Reading a nanobody interface with an ABM domain-containing protein

Target, a bacterial ABM domain-containing protein: MIERHVTFNVIPGKEKDFETLFKEEYSIAMSRQPGFGSVTLLKEHEKEAVYQMVIRFQSLETAAAWRDPADQKALSPKIKALYKESTVQVYEVITQKIAS

Starting nanobody (VHH): QVQLQESGGGLVQAGGSLRLSCAASGTISRIYEMGWYRQAPGKEREFVATIITERFIAYADSVKGRFTISRDNAKNTVYLQMNSLKPEDTAVYYCAVDLRPPPFDPYWGQGTQVTVSS

The site spans a helical region of the target, including Leu60, Ala64, Arg67, Ser76 and Lys80, and neighbouring strands carrying Arg4, Val88 and Val90. All structures and binding outcomes here are computed predictions, not measurements. Numbering is sequential along each chain and follows no antibody scheme. Mutations are always in the binder, and each variant is built on and compared with the reference, the best design so far.

1. What does p.Phe56Leu in CDR2 do? Result: the modelled interface is essentially unchanged, and the reference stays. The ring only grazes target Leu60 and Val90, and leucine rests against Val90, so the ring appears dispensable here.

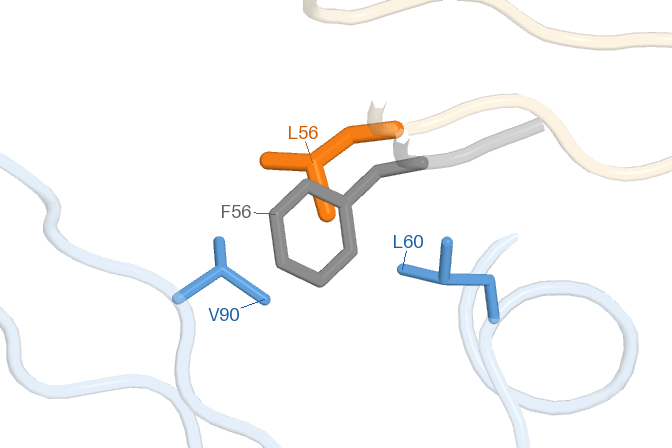
The p.Phe56Leu mutation beside target Leu60 and Val90, with the old side chain gray, the new one orange and target residues blue. Throughout, dashed lines are the polar contacts of just the one model drawn; a bond that most other predictions lack is treated as absent in the text.

2. How do p.Tyr32Leu in CDR1, p.Thr53Ser in CDR2 and p.Asp98Glu in CDR3 fare together? Result: the modelled interface improves, and this becomes the reference. Asp98 pairs only with target Arg67, whereas the longer Glu98 also reaches Arg4, a plausible source of the gain. Leu32 keeps target Val90 but loses Val88, and neither residue at binder position 53 makes steady contact. No mutation is isolated.

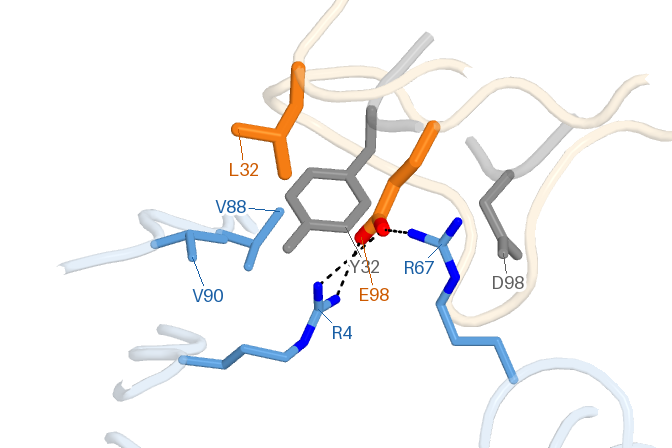
Mutations p.Tyr32Leu and p.Asp98Glu with target Arg4, Arg67, Val88 and Val90.

3. What follows from p.Phe56Tyr and p.Tyr59Asp in CDR2, with p.Pro106Lys in CDR3? Result: the modelled interface deteriorates sharply, leaving no reliable pose. In the reference, Phe56 lies against target Ile2, Leu60 and Val90, Tyr59 is near target Glu61, and Pro106 is near target Arg67. A hydroxyl in a greasy patch or either new like-charge pairing could be responsible.

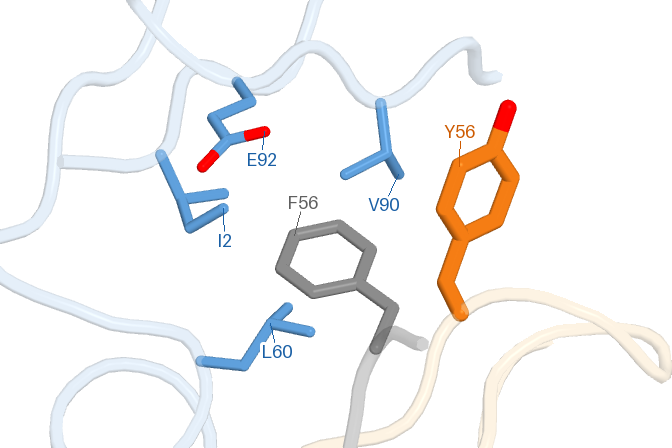
The p.Phe56Tyr mutation with target Ile2, Leu60, Val90 and Glu92.

4. What is the effect of p.Leu32Trp in CDR1? Result: the modelled interface deteriorates severely, and no dependable pose emerges. Leu32 sits against target Val90. Since tyrosine also fits here, the limit may be the width of tryptophan's double ring.

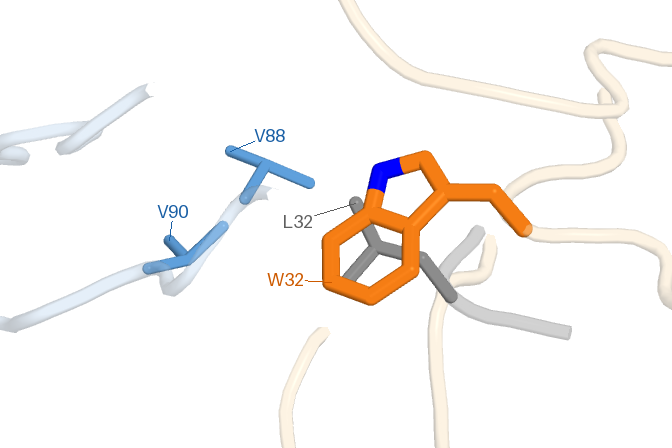
The p.Leu32Trp mutation near target Val88 and Val90.

5. What happens with p.Glu33Asp in CDR1 plus p.Glu98Asp and p.Asp105Leu in CDR3? Result: a large deterioration of the modelled interface, with no credible placement of the binder. Both glutamates form salt bridges with target Arg4 and Arg67, while Asp105 bonds to target Ser76 and Lys80. Shortening two acids and removing the third probably undermines this network, though their shares are unknown.

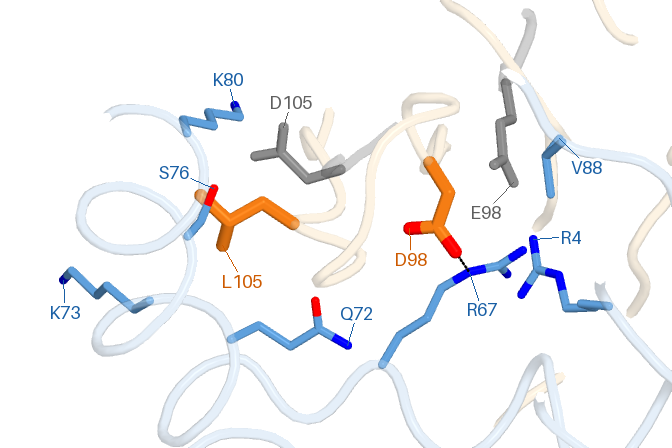
Mutations p.Asp105Leu and p.Glu98Asp with target Arg4, Arg67, Ser76 and Lys80.

6. How does p.Ile52Met in CDR2 combine with p.Pro102Ala and p.Asp105Tyr in CDR3? Result: the modelled interface deteriorates. Met52 keeps the contact with target Val90. Ala102 retains a backbone hydrogen bond to target Ser86 but loses proline's packing on Thr87 and Val88. Tyr105 lies against target Gln72, Ser76 and Lys80, which may be poor compensation for aspartate's hydrogen bond and salt bridge.

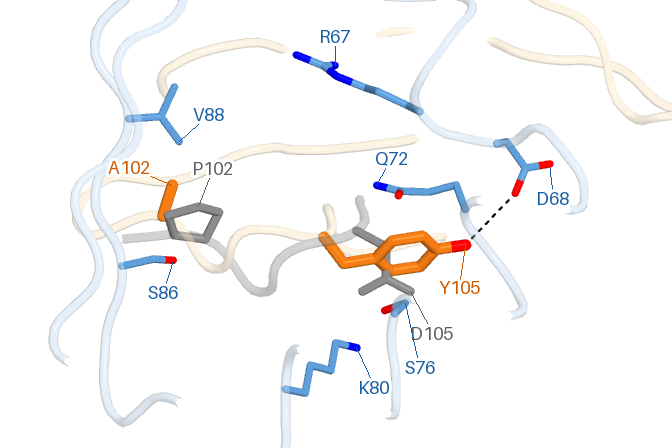
Mutations p.Asp105Tyr and p.Pro102Ala with target Gln72, Ser76, Lys80, Ser86 and Val88.

7. What does p.Glu33Arg do in CDR1? Result: the modelled interface deteriorates drastically, and the pose becomes uncertain. Glu33 pairs with target Arg4 and Arg67, so reversing its charge probably turns attraction into repulsion.

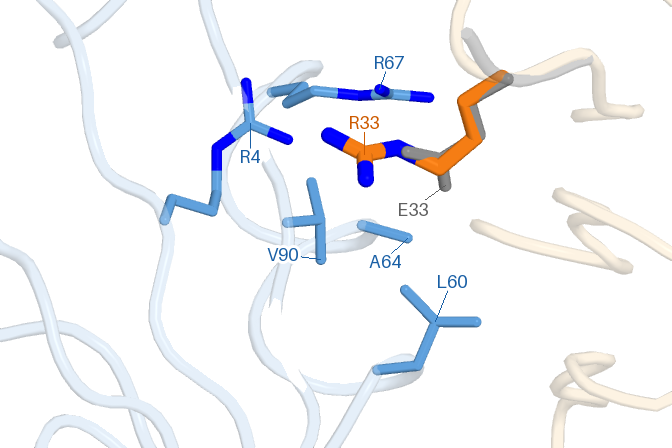
The p.Glu33Arg variant laid onto the earlier design's pose, near target Arg4 and Arg67.

8. What comes of p.Arg100Lys in CDR3? Result: the modelled interface improves, giving a new reference. Lys100 keeps arginine's hydrogen bond to target Gln89 and adds a backbone-to-backbone bond with Val88. Binder Pro103 takes up contacts with target Ser86 and Val88 as Pro102 loses them. The slimmer side chain may let the loop settle differently along the strand.

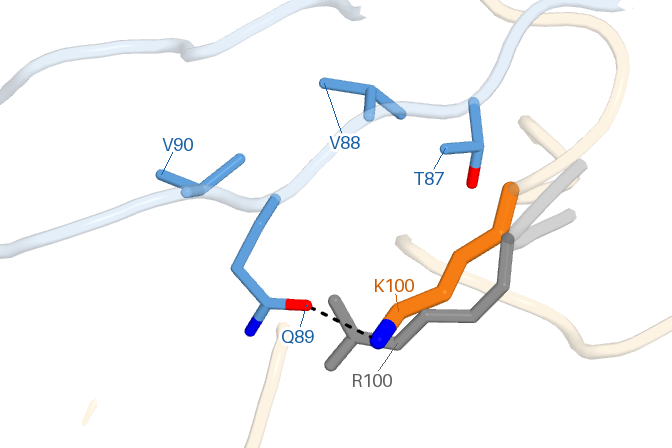
The p.Arg100Lys mutation beside target Thr87, Val88, Gln89 and Val90.

9. How does p.Phe56Leu in CDR2 fare alongside p.Lys100Arg and p.Pro106Tyr in CDR3? Result: the modelled interface deteriorates. Leu56 keeps only target Val90 from a broader patch, while Tyr106 retains target Arg67 and adds Gln72. Arg100 touches target Val88 without lysine's hydrogen bonds. Undoing variant 8 is a plausible cause, but it is not tested alone here.

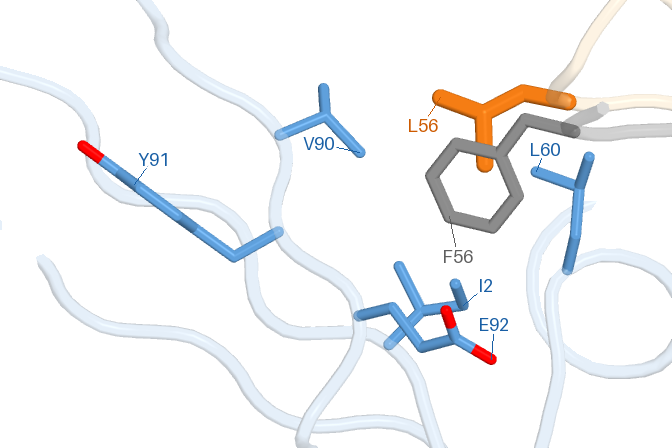
The p.Phe56Leu mutation with target Ile2, Leu60, Val90, Tyr91 and Glu92.

10. What is the consequence of p.Phe104Trp in CDR3? Result: the modelled interface deteriorates. Phe104 nestles among target Val6, Met53, Ile55 and Trp66. Tryptophan keeps only Ile55 of these, lying instead against Tyr26 and Gln72, and binder Tyr37 loses its hydrogen bond to target Arg67. The larger ring seems to fit this hydrophobic pocket less well.

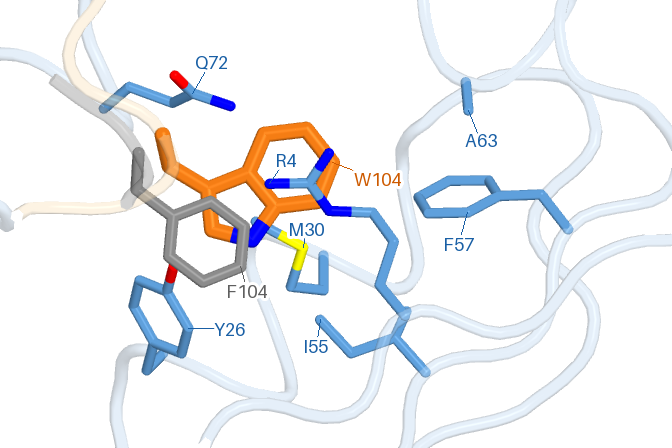
The p.Phe104Trp mutation with target Tyr26, Met30, Ile55 and Gln72.

11. What does p.Phe56Leu in CDR2 do alone on the present reference? Result: the modelled interface improves, and the mutation is carried forward. Leucine again keeps only target Val90, but binder Ile52 gains target Leu60, and Pro102 gains target Val6 and Phe8. Binder Asp61 also moves away from the like-charged target Glu61. These indirect changes may outweigh the losses, including Glu98's bridge to target Arg67. The same mutation is neutral in variant 1, so background matters.

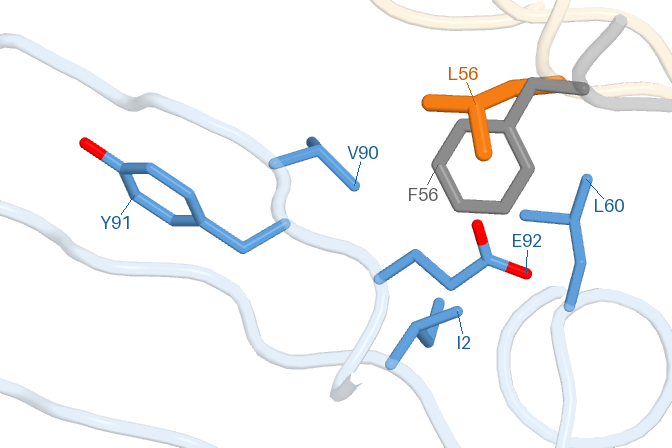
The p.Phe56Leu mutation near target Ile2, Leu60, Val90, Tyr91 and Glu92.

12. What happens with p.Asp105Met in CDR3? Result: the modelled interface deteriorates greatly. Aspartate hydrogen-bonds to target Ser76 and pairs with Lys80, whereas methionine merely brushes Lys80. This single mutation suggests that lost polar bonds at position 105 also contribute in variants 5 and 6.

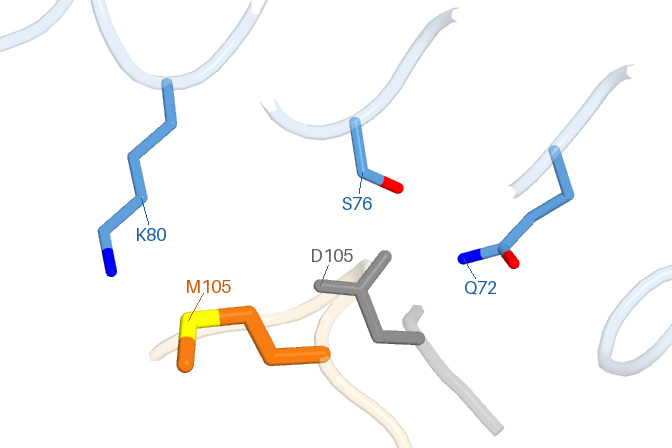
The p.Asp105Met mutation beside target Gln72, Ser76 and Lys80.

13. How do p.Lys100Arg, p.Pro101Asn and p.Pro106Leu act together in CDR3? Result: the modelled interface deteriorates. Arg100 gains hydrogen bonds to the backbone of target Val88, Asn101 stays as peripheral as proline, and Leu106 keeps target Arg67. Elsewhere, binder Glu33 loses its bridge to target Arg4, and CDR2 loses packing on target Leu60 and Val90. The local contacts alone do not explain the decline.

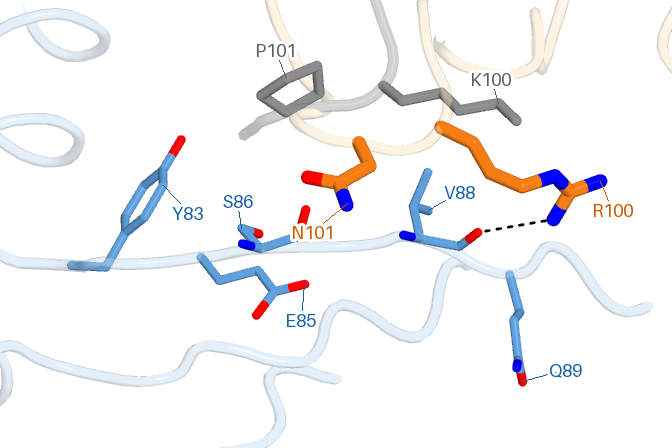
Mutations p.Lys100Arg and p.Pro101Asn with target Tyr83, Glu85, Ser86 and Val88.

14. What does p.Pro101Asn in CDR3 do by itself? Result: the modelled interface deteriorates. Proline only skims target Tyr83 and Ser86, and asparagine gains contact with Thr87. However, neighbouring Pro102 leaves target Val6 and Phe8, so Pro101 may help position it in this version of the loop.

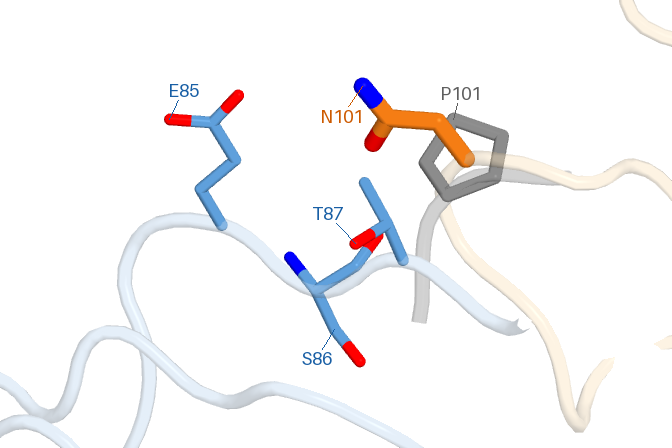
The p.Pro101Asn mutation near target Glu85, Ser86 and Thr87, with the old binder laid onto the new pose.

15. What follows from p.Ala58Ser in CDR2 with p.Pro101Gln and p.Pro102Val in CDR3? Result: a deterioration of the modelled interface. Ser58 still touches target Leu60, and Gln101 gains a backbone hydrogen bond to target Ser86. Val102 lacks proline's packing on target Val6 and Phe8 and its backbone bond to Tyr83, losses that may go uncompensated.

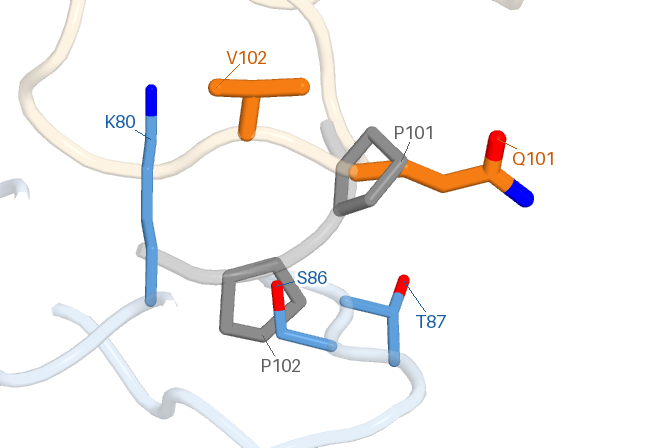
Mutations p.Pro102Val and p.Pro101Gln near target Lys80, Ser86 and Thr87, with the old binder laid onto the new pose.

16. What is the effect of p.Glu98Asp, p.Pro102Gly and p.Pro106Ala in CDR3? Result: the modelled interface deteriorates steeply. The shorter Asp98 pairs with target Arg67 instead of Arg4, Gly102 gives up proline's packing, and Ala106 stays against target Arg67. Lost reach and a looser loop may both contribute.

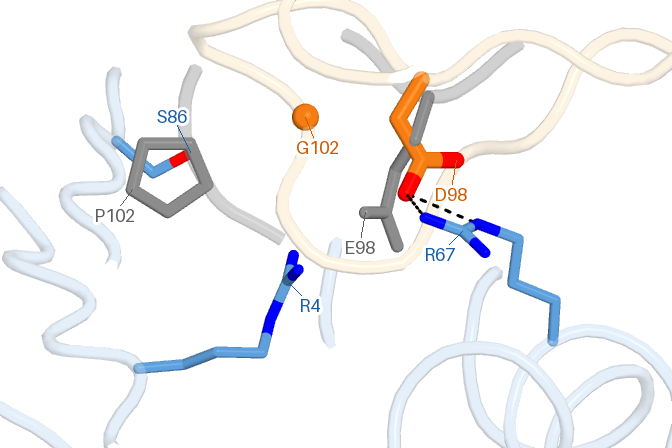
Mutations p.Pro102Gly and p.Glu98Asp with target Arg4, Arg67 and Ser86, the old binder laid onto the new pose.

17. How do p.Pro101Asn, p.Pro102Gly and p.Pro106Asn fare together in CDR3? Result: the modelled interface improves, and this becomes the reference. The pose shifts. Asn106 trades packing on target Arg67 for a hydrogen bond to Ser76, while Asn101 and Gly102 make only slight contact. Removing three prolines may free the loop to adopt another fit. Asn101 alone is unfavourable in variant 14, so the gain appears to depend on the combination.

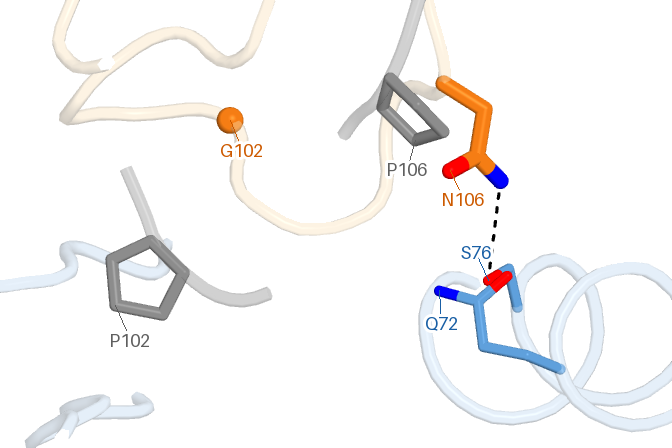
Mutations p.Pro102Gly and p.Pro106Asn with target Gln72 and Ser76, the old binder laid onto the new pose.

18. What does p.Glu33Ser do in CDR1? Result: the modelled interface deteriorates markedly. Serine makes no lasting contact in place of the salt bridge to target Arg67, and binder Tyr37 also loses its hydrogen bond to that arginine. Together with variant 7, this suggests that the negative charge itself is needed.

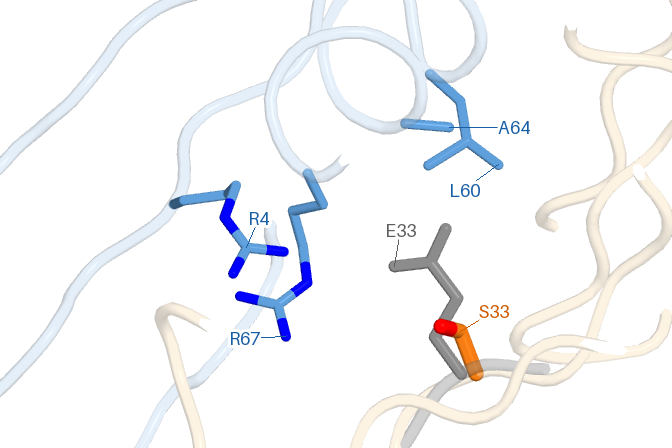
The p.Glu33Ser mutation with target Arg4, Leu60, Ala64 and Arg67.

19. What comes of p.Tyr59Arg in CDR2? Result: the modelled interface holds level, and the reference stays. Both side chains hardly reach target Glu61, so the added positive charge forms no salt bridge.

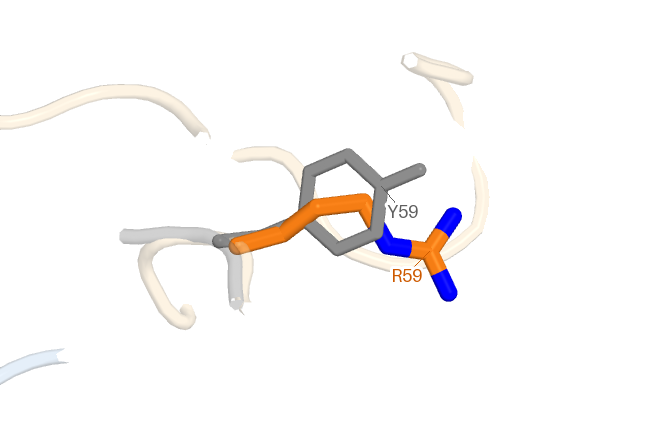
The p.Tyr59Arg mutation, with no target residue close enough to be drawn.

The best design is variant 17, whose modelled interface is confidently placed and far better than the starting one. It carries p.Tyr32Leu, p.Thr53Ser, p.Phe56Leu, p.Asp98Glu, p.Arg100Lys, p.Pro101Asn, p.Pro102Gly and p.Pro106Asn.

Its sequence: QVQLQESGGGLVQAGGSLRLSCAASGTISRILEMGWYRQAPGKEREFVATIISERLIAYADSVKGRFTISRDNAKNTVYLQMNSLKPEDTAVYYCAVELKNGPFDNYWGQGTQVTVSS

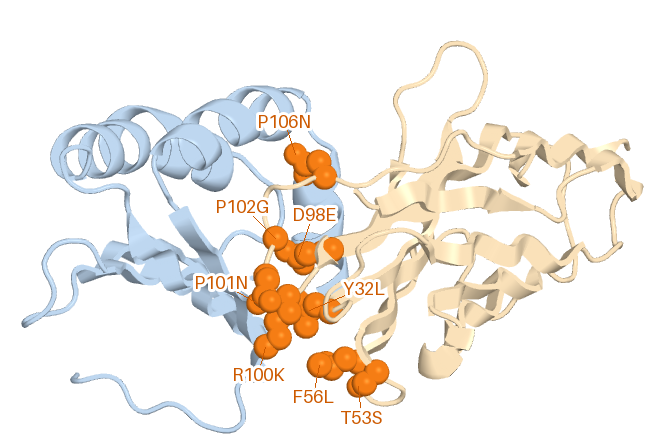
The whole final complex, with the target pale blue, the binder pale orange and side chains that differ from the start as orange spheres.

Against this target, the predictions favor acids facing its basic residues: binder Glu33 at target Arg67, Glu98 reaching target Arg4 and Arg67, and Asp105 at target Lys80. They favor moderately sized hydrophobic side chains, with Leu32 on target Val88 and Val90, and Phe104 among target Phe8, Tyr26, Ile79 and Tyr83. Binder Tyr37 and Phe47, never varied, hold the target helix around Ala64.

The predictions also favor Lys100 along the target strand at Val88 and, in the right background, Leu56 and the set Asn101, Gly102 and Asn106, the last bonding to target Ser76. They disfavor removing or reversing the charge at binder position 33, removing it at 105, tryptophan at 32 or 104, and replacing Pro101 with asparagine on its own.